# Editing a minibinder against BPUM_1117

The starting design is a 70-residue minibinder that sets two helices and a later loop against the putative phosphoesterase BPUM_1117 of Bacillus pumilus.

Target: MKYGVVLFPSKKLQDIANSYRKRYDPNYALIPPHLTLRTPFELTDLEAAEVVSTLREYAKNASPITLRIKKFSSFAPVNNVIYMKVEPNEEIMALNERLYADPLEGTPEYAFVPHVTVAQKLSDDEHSDVLGTLKLRKIDHEETVDRFHLLYQLENGSWTVYETFILGEEG

Starting design: SLRKMLKNFLFYQKHAVLTEEQFYKYADNRFEKYGLTDEKLKEKLKEELYEVYEKADEDDDSAIDDFFNR

Folding the sequences together gives this model.
């Protein structure tokens, strides 16, 4: 079964993202606006139980995460993906690094770029149009997130919460 | 191709904030996946790629384009 590790930003930030995602993100109905902490991976039911225990320990030993967003950006020309850039900080980068250690051990192809996607799978023309609009939009937003989630993917492609983990005292 | 792999690597990594040590780690991972084994070539490439990375800007493709269009 396919799993992923994400956090969900506030309703305010989700509403901003969804104002673009509804038209410009084919995944709009499959997953809410989110920041991916660990890209998808496969687990058996037995492995999932071990992963839940590990993620609870990671959460217990982590602090709430600050999301600071001051601009929209694009991964073009690699991918026609437009996103809200989340400024890196010690807490979010450390959590990402821990999520690729044992037992979820993995080798990421590229460095972690914390972000919330607002448009993806765009044609070149759509990308130019949407990015041109978003480059003019001012954003200066900060919030604190106190939890992250292990999601799993259903056969219809939608993602649902498997387990939620509270950062800090409760893990 | 090697050229395409290096180009995509730089275009993606320009979005990330990395120390030199972290950059070399990711470069070595990409070399391994590609199957590049020449240690002298890898060392030369890492140094050249890092120089481009340092000049690169998230919103400007020119440093990377200039490197690959020489």
């Amino acid at each position: 079964m396919k799993y992923g590790v994400v956090l969900f930003p506030s309703k305010k930030l989700q509403d901003i993202a969804n104002s673009y995602r509804k038209r410009y993100d084919p995944n709009y109905a499959l997953i809410p606006p989110h920041l991916t902490l660990r890209t998808p991976f496969e687990l058996t039911d037995l492995e999932a139980a071990e992963v839940v225990s590990t993620l609870r320990e990671y959460a217990k030993n982590a602090s709430p995460i600050t999301l600071r967003i001051k601009k929209f950006s694009s991964f073009a020309p690699v991918n026609n993906v437009i996103y809200m850039k989340v400024e890196p900080n010690e807490e979010i980068m450390a959590l990402n690094e821990r999520l690729y250690a044992d037992p979820l051990e993995g080798t990421p192809e590229y460095a972690f770029v914390p972000h919330v996607t607002v448009a993806q799978k765009l044609s070149d023309d759509e990308h130019s149009d949407v990015l041109g609009t978003l480059k003019l939009r001012k954003i200066d937003h900060e919030e604190t997130v106190d939890r992250f989630h292990l999601l799993y993917q259903l056969e219809n492609g939608s993602w649902t919460v498997y387990e939620t983990f509270i950062l800090g005292e409760e893990g | 191709s090697l050229r395409k792999m290096l180009k995509n690597f730089l275009f993606y990594q320009k979005h990330a904030v990395l120390t030199e040590e972290q950059f070399y780690k990711y470069a070595d991972n990409r070399f391994e996946k590609y199957g590049l084994t020449d240690e002298k070539l890898k060392e030369k490439l890492k140094e050249e790629l890092y120089e481009v990375y340092e000049k690169a800007d998230e919103d400007d493709d020119s440093a990377i384009d200039d490197f690959f269009n020489r």

The binder's first helix lies against target Phe75, Pro77 and Tyr110, and its second follows the target loop from Thr107 to Ala111. Binder Glu58 and Asp59 meet target lysines. Throughout, every residue numbered above 70 is the target's, and the rest are the binder's.

All structures and binding changes come from a computer model's assessment of each variant, not from measurement. Each step edits the working design, the best so far.

## 1. Position 30

Q: Binder Arg30 rests against target Glu109 in a salt bridge. What follows from changing arginine 30 to glutamine?

A: Predicted binding is improved, and the edit is kept. Gln30 hydrogen-bonds to the Glu109 backbone, which may seat the helices better. Phe11 gains contact with Val78 and Tyr12 bonds to Asn79, while Asn29 loses its packing against Thr107.

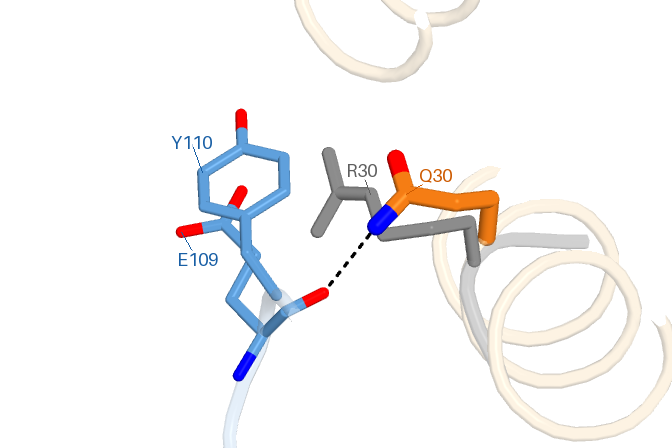
Arginine 30 to glutamine near Glu109 and Tyr110, with the old side chain gray, the new one orange and target residues blue. Throughout, dashed lines are the polar contacts of just the one model drawn; a bond that most other predictions lack is treated as absent in the text.

## 2. Position 15

Q: Binder His15 touches Phe75 and Val113 and hydrogen-bonds to Tyr83 and the Ser74 backbone, while its own backbone bonds to Lys85. How does histidine 15 to glycine fare?

A: The modelled interaction gets much weaker, and the edit is dropped. The binder has no reliable placement, probably because glycine gives up the ring's packing and polar bonds.

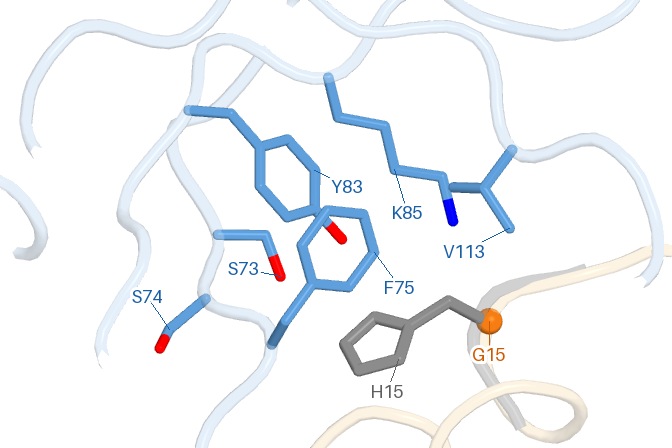
Histidine 15 to glycine among target Ser74, Phe75, Tyr83 and Val113.

## 3. Position 11

Q: Binder Phe11 leans on Pro77 and Val78. What does phenylalanine 11 to isoleucine do?

A: Predicted binding is essentially unchanged, so Phe11 stays. Isoleucine covers the same residues, suggesting that this nonpolar patch does not require a ring.

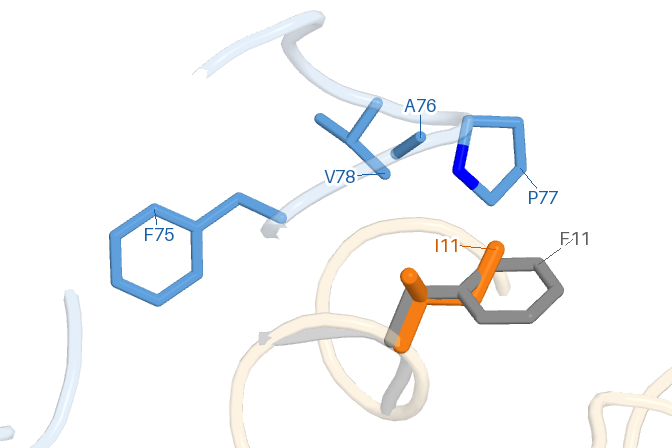
Phenylalanine 11 to isoleucine beside target Pro77 and Val78.

## 4. Positions 9, 18 and 33

Q: Binder Phe9 touches Tyr110, Leu18 touches Ala111, and Lys33 pairs with Glu109. What comes of phenylalanine 9 to glutamine, leucine 18 to phenylalanine and lysine 33 to histidine?

A: This is a far poorer predicted binder and is discarded. No dependable arrangement emerges. Lost aromatic packing, crowding at Ala111 or a broken salt bridge could each contribute.

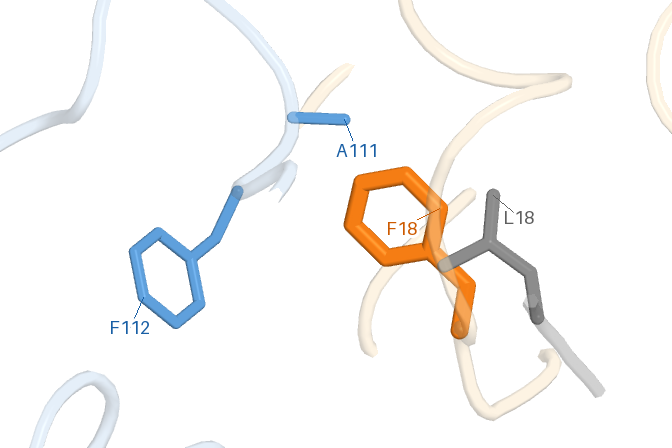
Leucine 18 to phenylalanine near target Ala111 and Phe112.

## 5. Position 58

Q: Binder Glu58 forms salt bridges with Lys71 and Lys85 and hydrogen bonds with Ser73 and Tyr83. What about glutamate 58 to tyrosine?

A: Predicted binding is sharply reduced, so Glu58 stays. The binder's position becomes uncertain. A bulky neutral ring probably cannot replace a carboxylate between lysines.

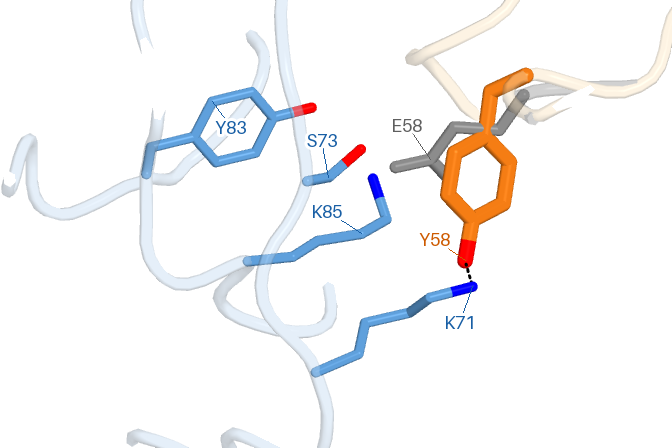
Glutamate 58 to tyrosine among target Lys71, Ser73, Tyr83 and Lys85.

## 6. Positions 9, 12 and 13

Q: Binder Phe9, Tyr12 and Gln13 all touch Tyr110. Tyr12 also meets Phe75, Val78 and Asn79, and Gln13 bonds to the Ala111 backbone. What follows from phenylalanine 9 to tyrosine, tyrosine 12 to methionine and glutamine 13 to tryptophan?

A: The modelled interaction gets far weaker, and none is kept. The binder finds no convincing fit. Larger side chains may crowd Tyr110, but no single edit can be blamed.

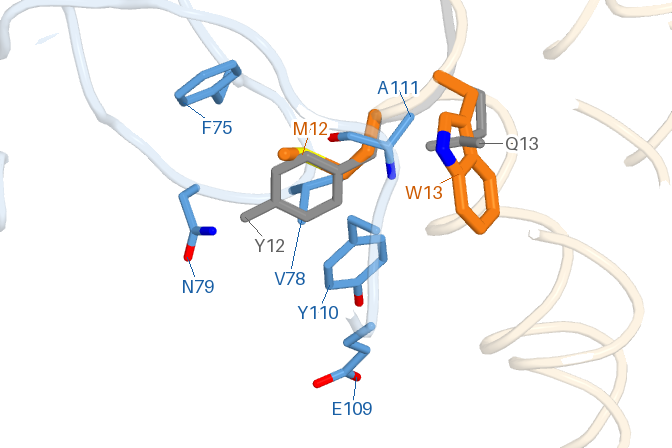
Tyrosine 12 to methionine and glutamine 13 to tryptophan near target Phe75, Tyr110 and Ala111.

## 7. Position 29

Q: Binder Asn29 only grazes Thr107 and Pro108. How does asparagine 29 to lysine fare?

A: Predicted binding holds about level, and Asn29 stays. Lysine settles against Thr107, and Tyr26 and Lys33 against Glu109, while Val17 leaves Pro88. These shifts may offset one another.

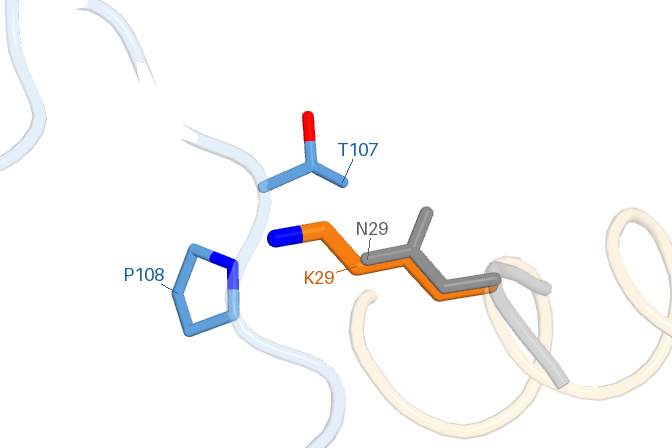
Asparagine 29 to lysine beside target Thr107 and Pro108.

## 8. Positions 13, 17 and 34

Q: Binder Gln13 meets Tyr110 and Ala111, Val17 touches Pro88, and Tyr34 has no lasting target partner. What comes of glutamine 13 to glutamate, valine 17 to aspartate and tyrosine 34 to valine?

A: The modelled interaction is about as strong, and the edits are set aside. Glu13 keeps glutamine's contacts and adds packing against Ala111, Asp17 still meets Pro88, and Val34 remains unengaged. The preserved contacts may explain the tolerance.

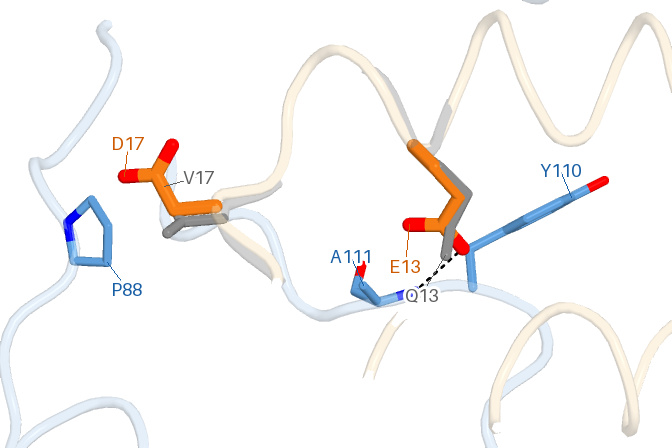
Glutamine 13 to glutamate and valine 17 to aspartate near target Pro88, Tyr110 and Ala111.

## 9. Position 15

Q: Binder His15 sits against Phe75 and Val113, bonded to Ser74, Tyr83 and Lys85. What does histidine 15 to aspartate do?

A: Predicted binding is greatly reduced, so His15 stays. No trustworthy complex results. Despite nearby Lys85, aspartate is probably too short and too charged for this partly nonpolar site.

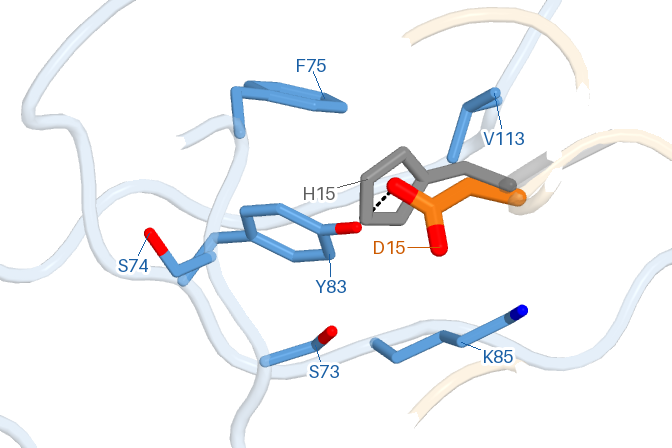
Histidine 15 to aspartate among target Phe75, Tyr83, Lys85 and Val113.

## 10. Position 13

Q: Binder Gln13 touches Tyr110 and bonds to the Ala111 backbone. What about glutamine 13 to glutamate alone?

A: Predicted binding is practically unchanged, and the edit is not adopted. Similar in shape, glutamate preserves these contacts. Its added packing against Ala111 may be offset by Tyr12 leaving Phe75.

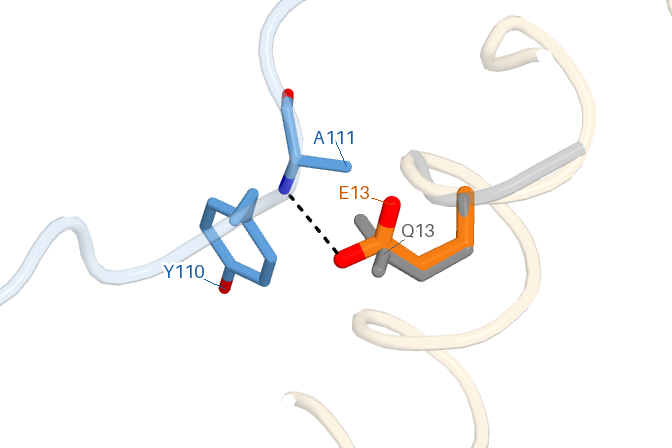
Glutamine 13 to glutamate beside target Tyr110 and Ala111.

## 11. Positions 12, 21 and 32

Q: Binder Tyr12 lies against Phe75, Val78 and Tyr110 and bonds to Asn79, whereas Glu21 and Glu32 lack regular target partners. What follows from tyrosine 12 to methionine, glutamate 21 to lysine and glutamate 32 to lysine?

A: The result is a far better predicted binder and becomes the working design. Met12 keeps the packing without the Asn79 bond, and neither lysine engages the target consistently. Flexible methionine may fit the patch better, or the altered charge may help; this step cannot separate them.

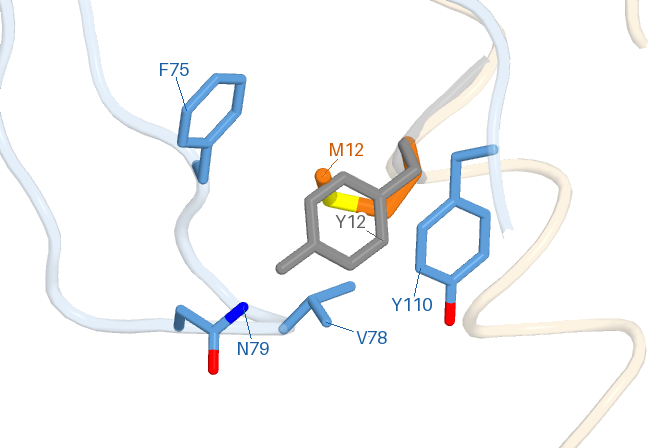
Tyrosine 12 to methionine among target Phe75, Val78, Asn79 and Tyr110.

## 12. Position 13

Q: Now beside Met12, binder Gln13 still meets Tyr110 and the Ala111 backbone. How does glutamine 13 to glutamate fare?

A: The modelled interaction gets slightly stronger, and the edit is kept. Glu13 again adds packing against Ala111, and Asp59 gains a salt bridge with Lys135. Since the edit was neutral earlier, its small benefit may depend on the surrounding sequence.

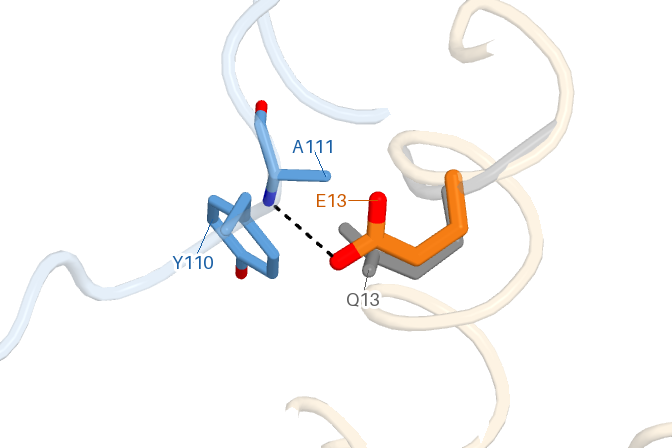
Glutamine 13 to glutamate next to target Tyr110 and Ala111.

## 13. Positions 8, 15 and 30

Q: Binder Asn8 touches Val78, His15 occupies the site around Ser74 and Phe75, and Gln30 bonds to the Glu109 backbone. What comes of asparagine 8 to arginine, histidine 15 to glutamate and glutamine 30 to phenylalanine?

A: Predicted binding is much reduced, and the edits are dropped. Arg8 still touches Val78. Glu15 keeps most of histidine's contacts and pairs with Lys85, but bonds to Ser73 instead of the Ser74 backbone, while Glu58 loses its Ser73 bond. Phe30 only brushes Glu109, and Phe9 leaves Tyr110. Competing carboxylates or lost backbone bonds could be responsible.

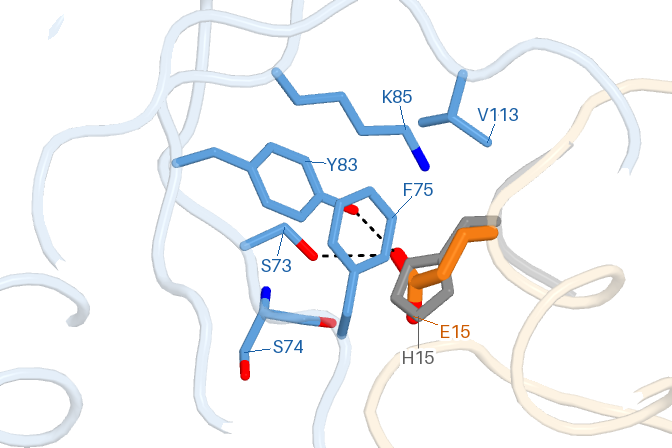
Histidine 15 to glutamate among target Ser73, Ser74, Tyr83 and Lys85.

## 14. Positions 12, 13 and 21

Q: Binder Met12 touches Phe75, Val78 and Tyr110, Glu13 meets Tyr110 and Ala111, and Lys21 has no settled target partner. What about methionine 12 to tyrosine, glutamate 13 to glutamine and lysine 21 to glutamate?

A: This is a much poorer predicted binder, so the working design stands. Tyr12 regains its Asn79 bond, but Gln13 no longer presses against Ala111, Asn29 leaves Thr107 and Asp59 leaves Lys135. Lys32 remains, so it seems insufficient alone to explain step 11, pointing to Met12, Lys21 or both.

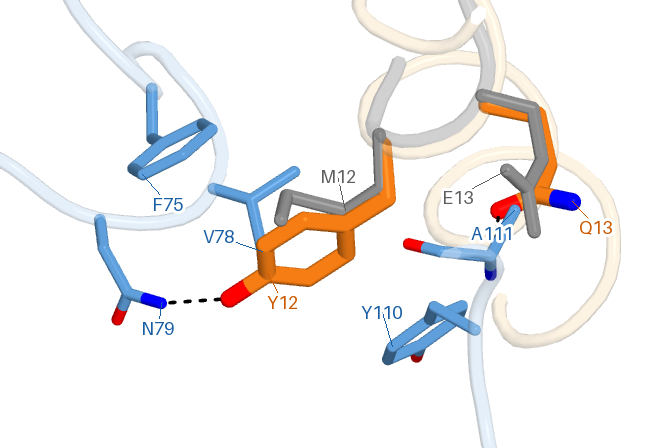
Methionine 12 to tyrosine and glutamate 13 to glutamine near target Phe75, Asn79, Tyr110 and Ala111.

## 15. Positions 15, 16 and 58

Q: Binder His15 bonds to Ser74, Tyr83 and Lys85 beside Phe75 and Val113, Ala16 skims Ala111 through Val113, and Glu58 bridges Lys71 and Lys85. What follows from histidine 15 to leucine, alanine 16 to isoleucine and glutamate 58 to glutamine?

A: The modelled interaction gets weaker, and none is kept. Leu15 retains only Phe75, Ile16 reaches Pro88, and Gln58 hydrogen-bonds to Lys85. The salt bridges from positions 58 and 59 vanish. The new packing probably cannot repay the lost polar contacts.

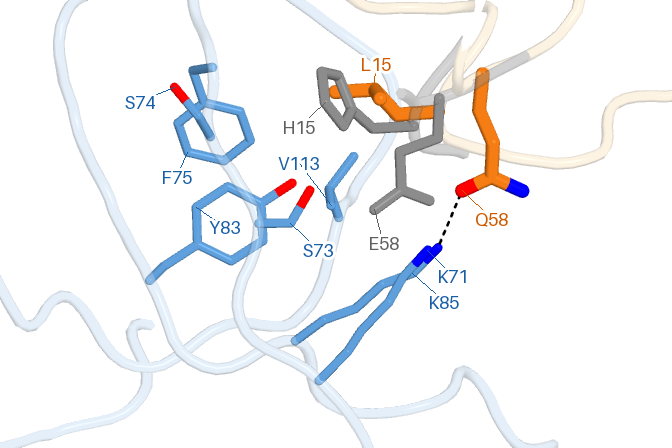
Histidine 15 to leucine and glutamate 58 to glutamine near target Lys71, Phe75, Tyr83 and Lys85.

## What the target wants

The best design comes from step 12 and carries Met12, Glu13, Lys21, Gln30 and Lys32. It is a far better predicted binder than the start, with moderate confidence in its modelled interface.

Final design: SLRKMLKNFLFMEKHAVLTEKQFYKYADNQFKKYGLTDEKLKEKLKEELYEVYEKADEDDDSAIDDFFNR

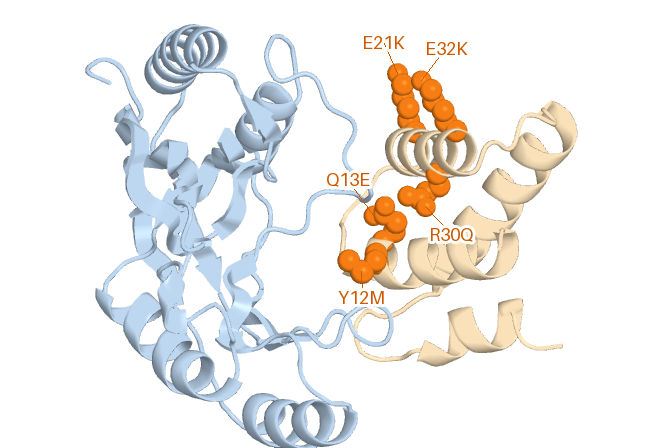
The final complex, with the target pale blue, the binder pale orange and side chains that differ from the start as orange spheres.

The predictions favor histidine at binder position 15, combining ring packing with hydrogen bonds, and glutamate at 58, facing target Lys71 and Lys85. They favor nonpolar side chains along Phe75, Pro77, Val78 and Tyr110: phenylalanine or isoleucine at 11, and probably phenylalanine at 9 and methionine at 12, although neither was tested alone and methionine's gain came with Lys21 and Lys32. They also favor hydrogen bonds to the target's loop backbone, from glutamine at 30 and glutamate or glutamine at 13.

They argue against replacing His15 or removing the charge at 58 and, less certainly, against crowding Tyr110 and Ala111 with larger rings.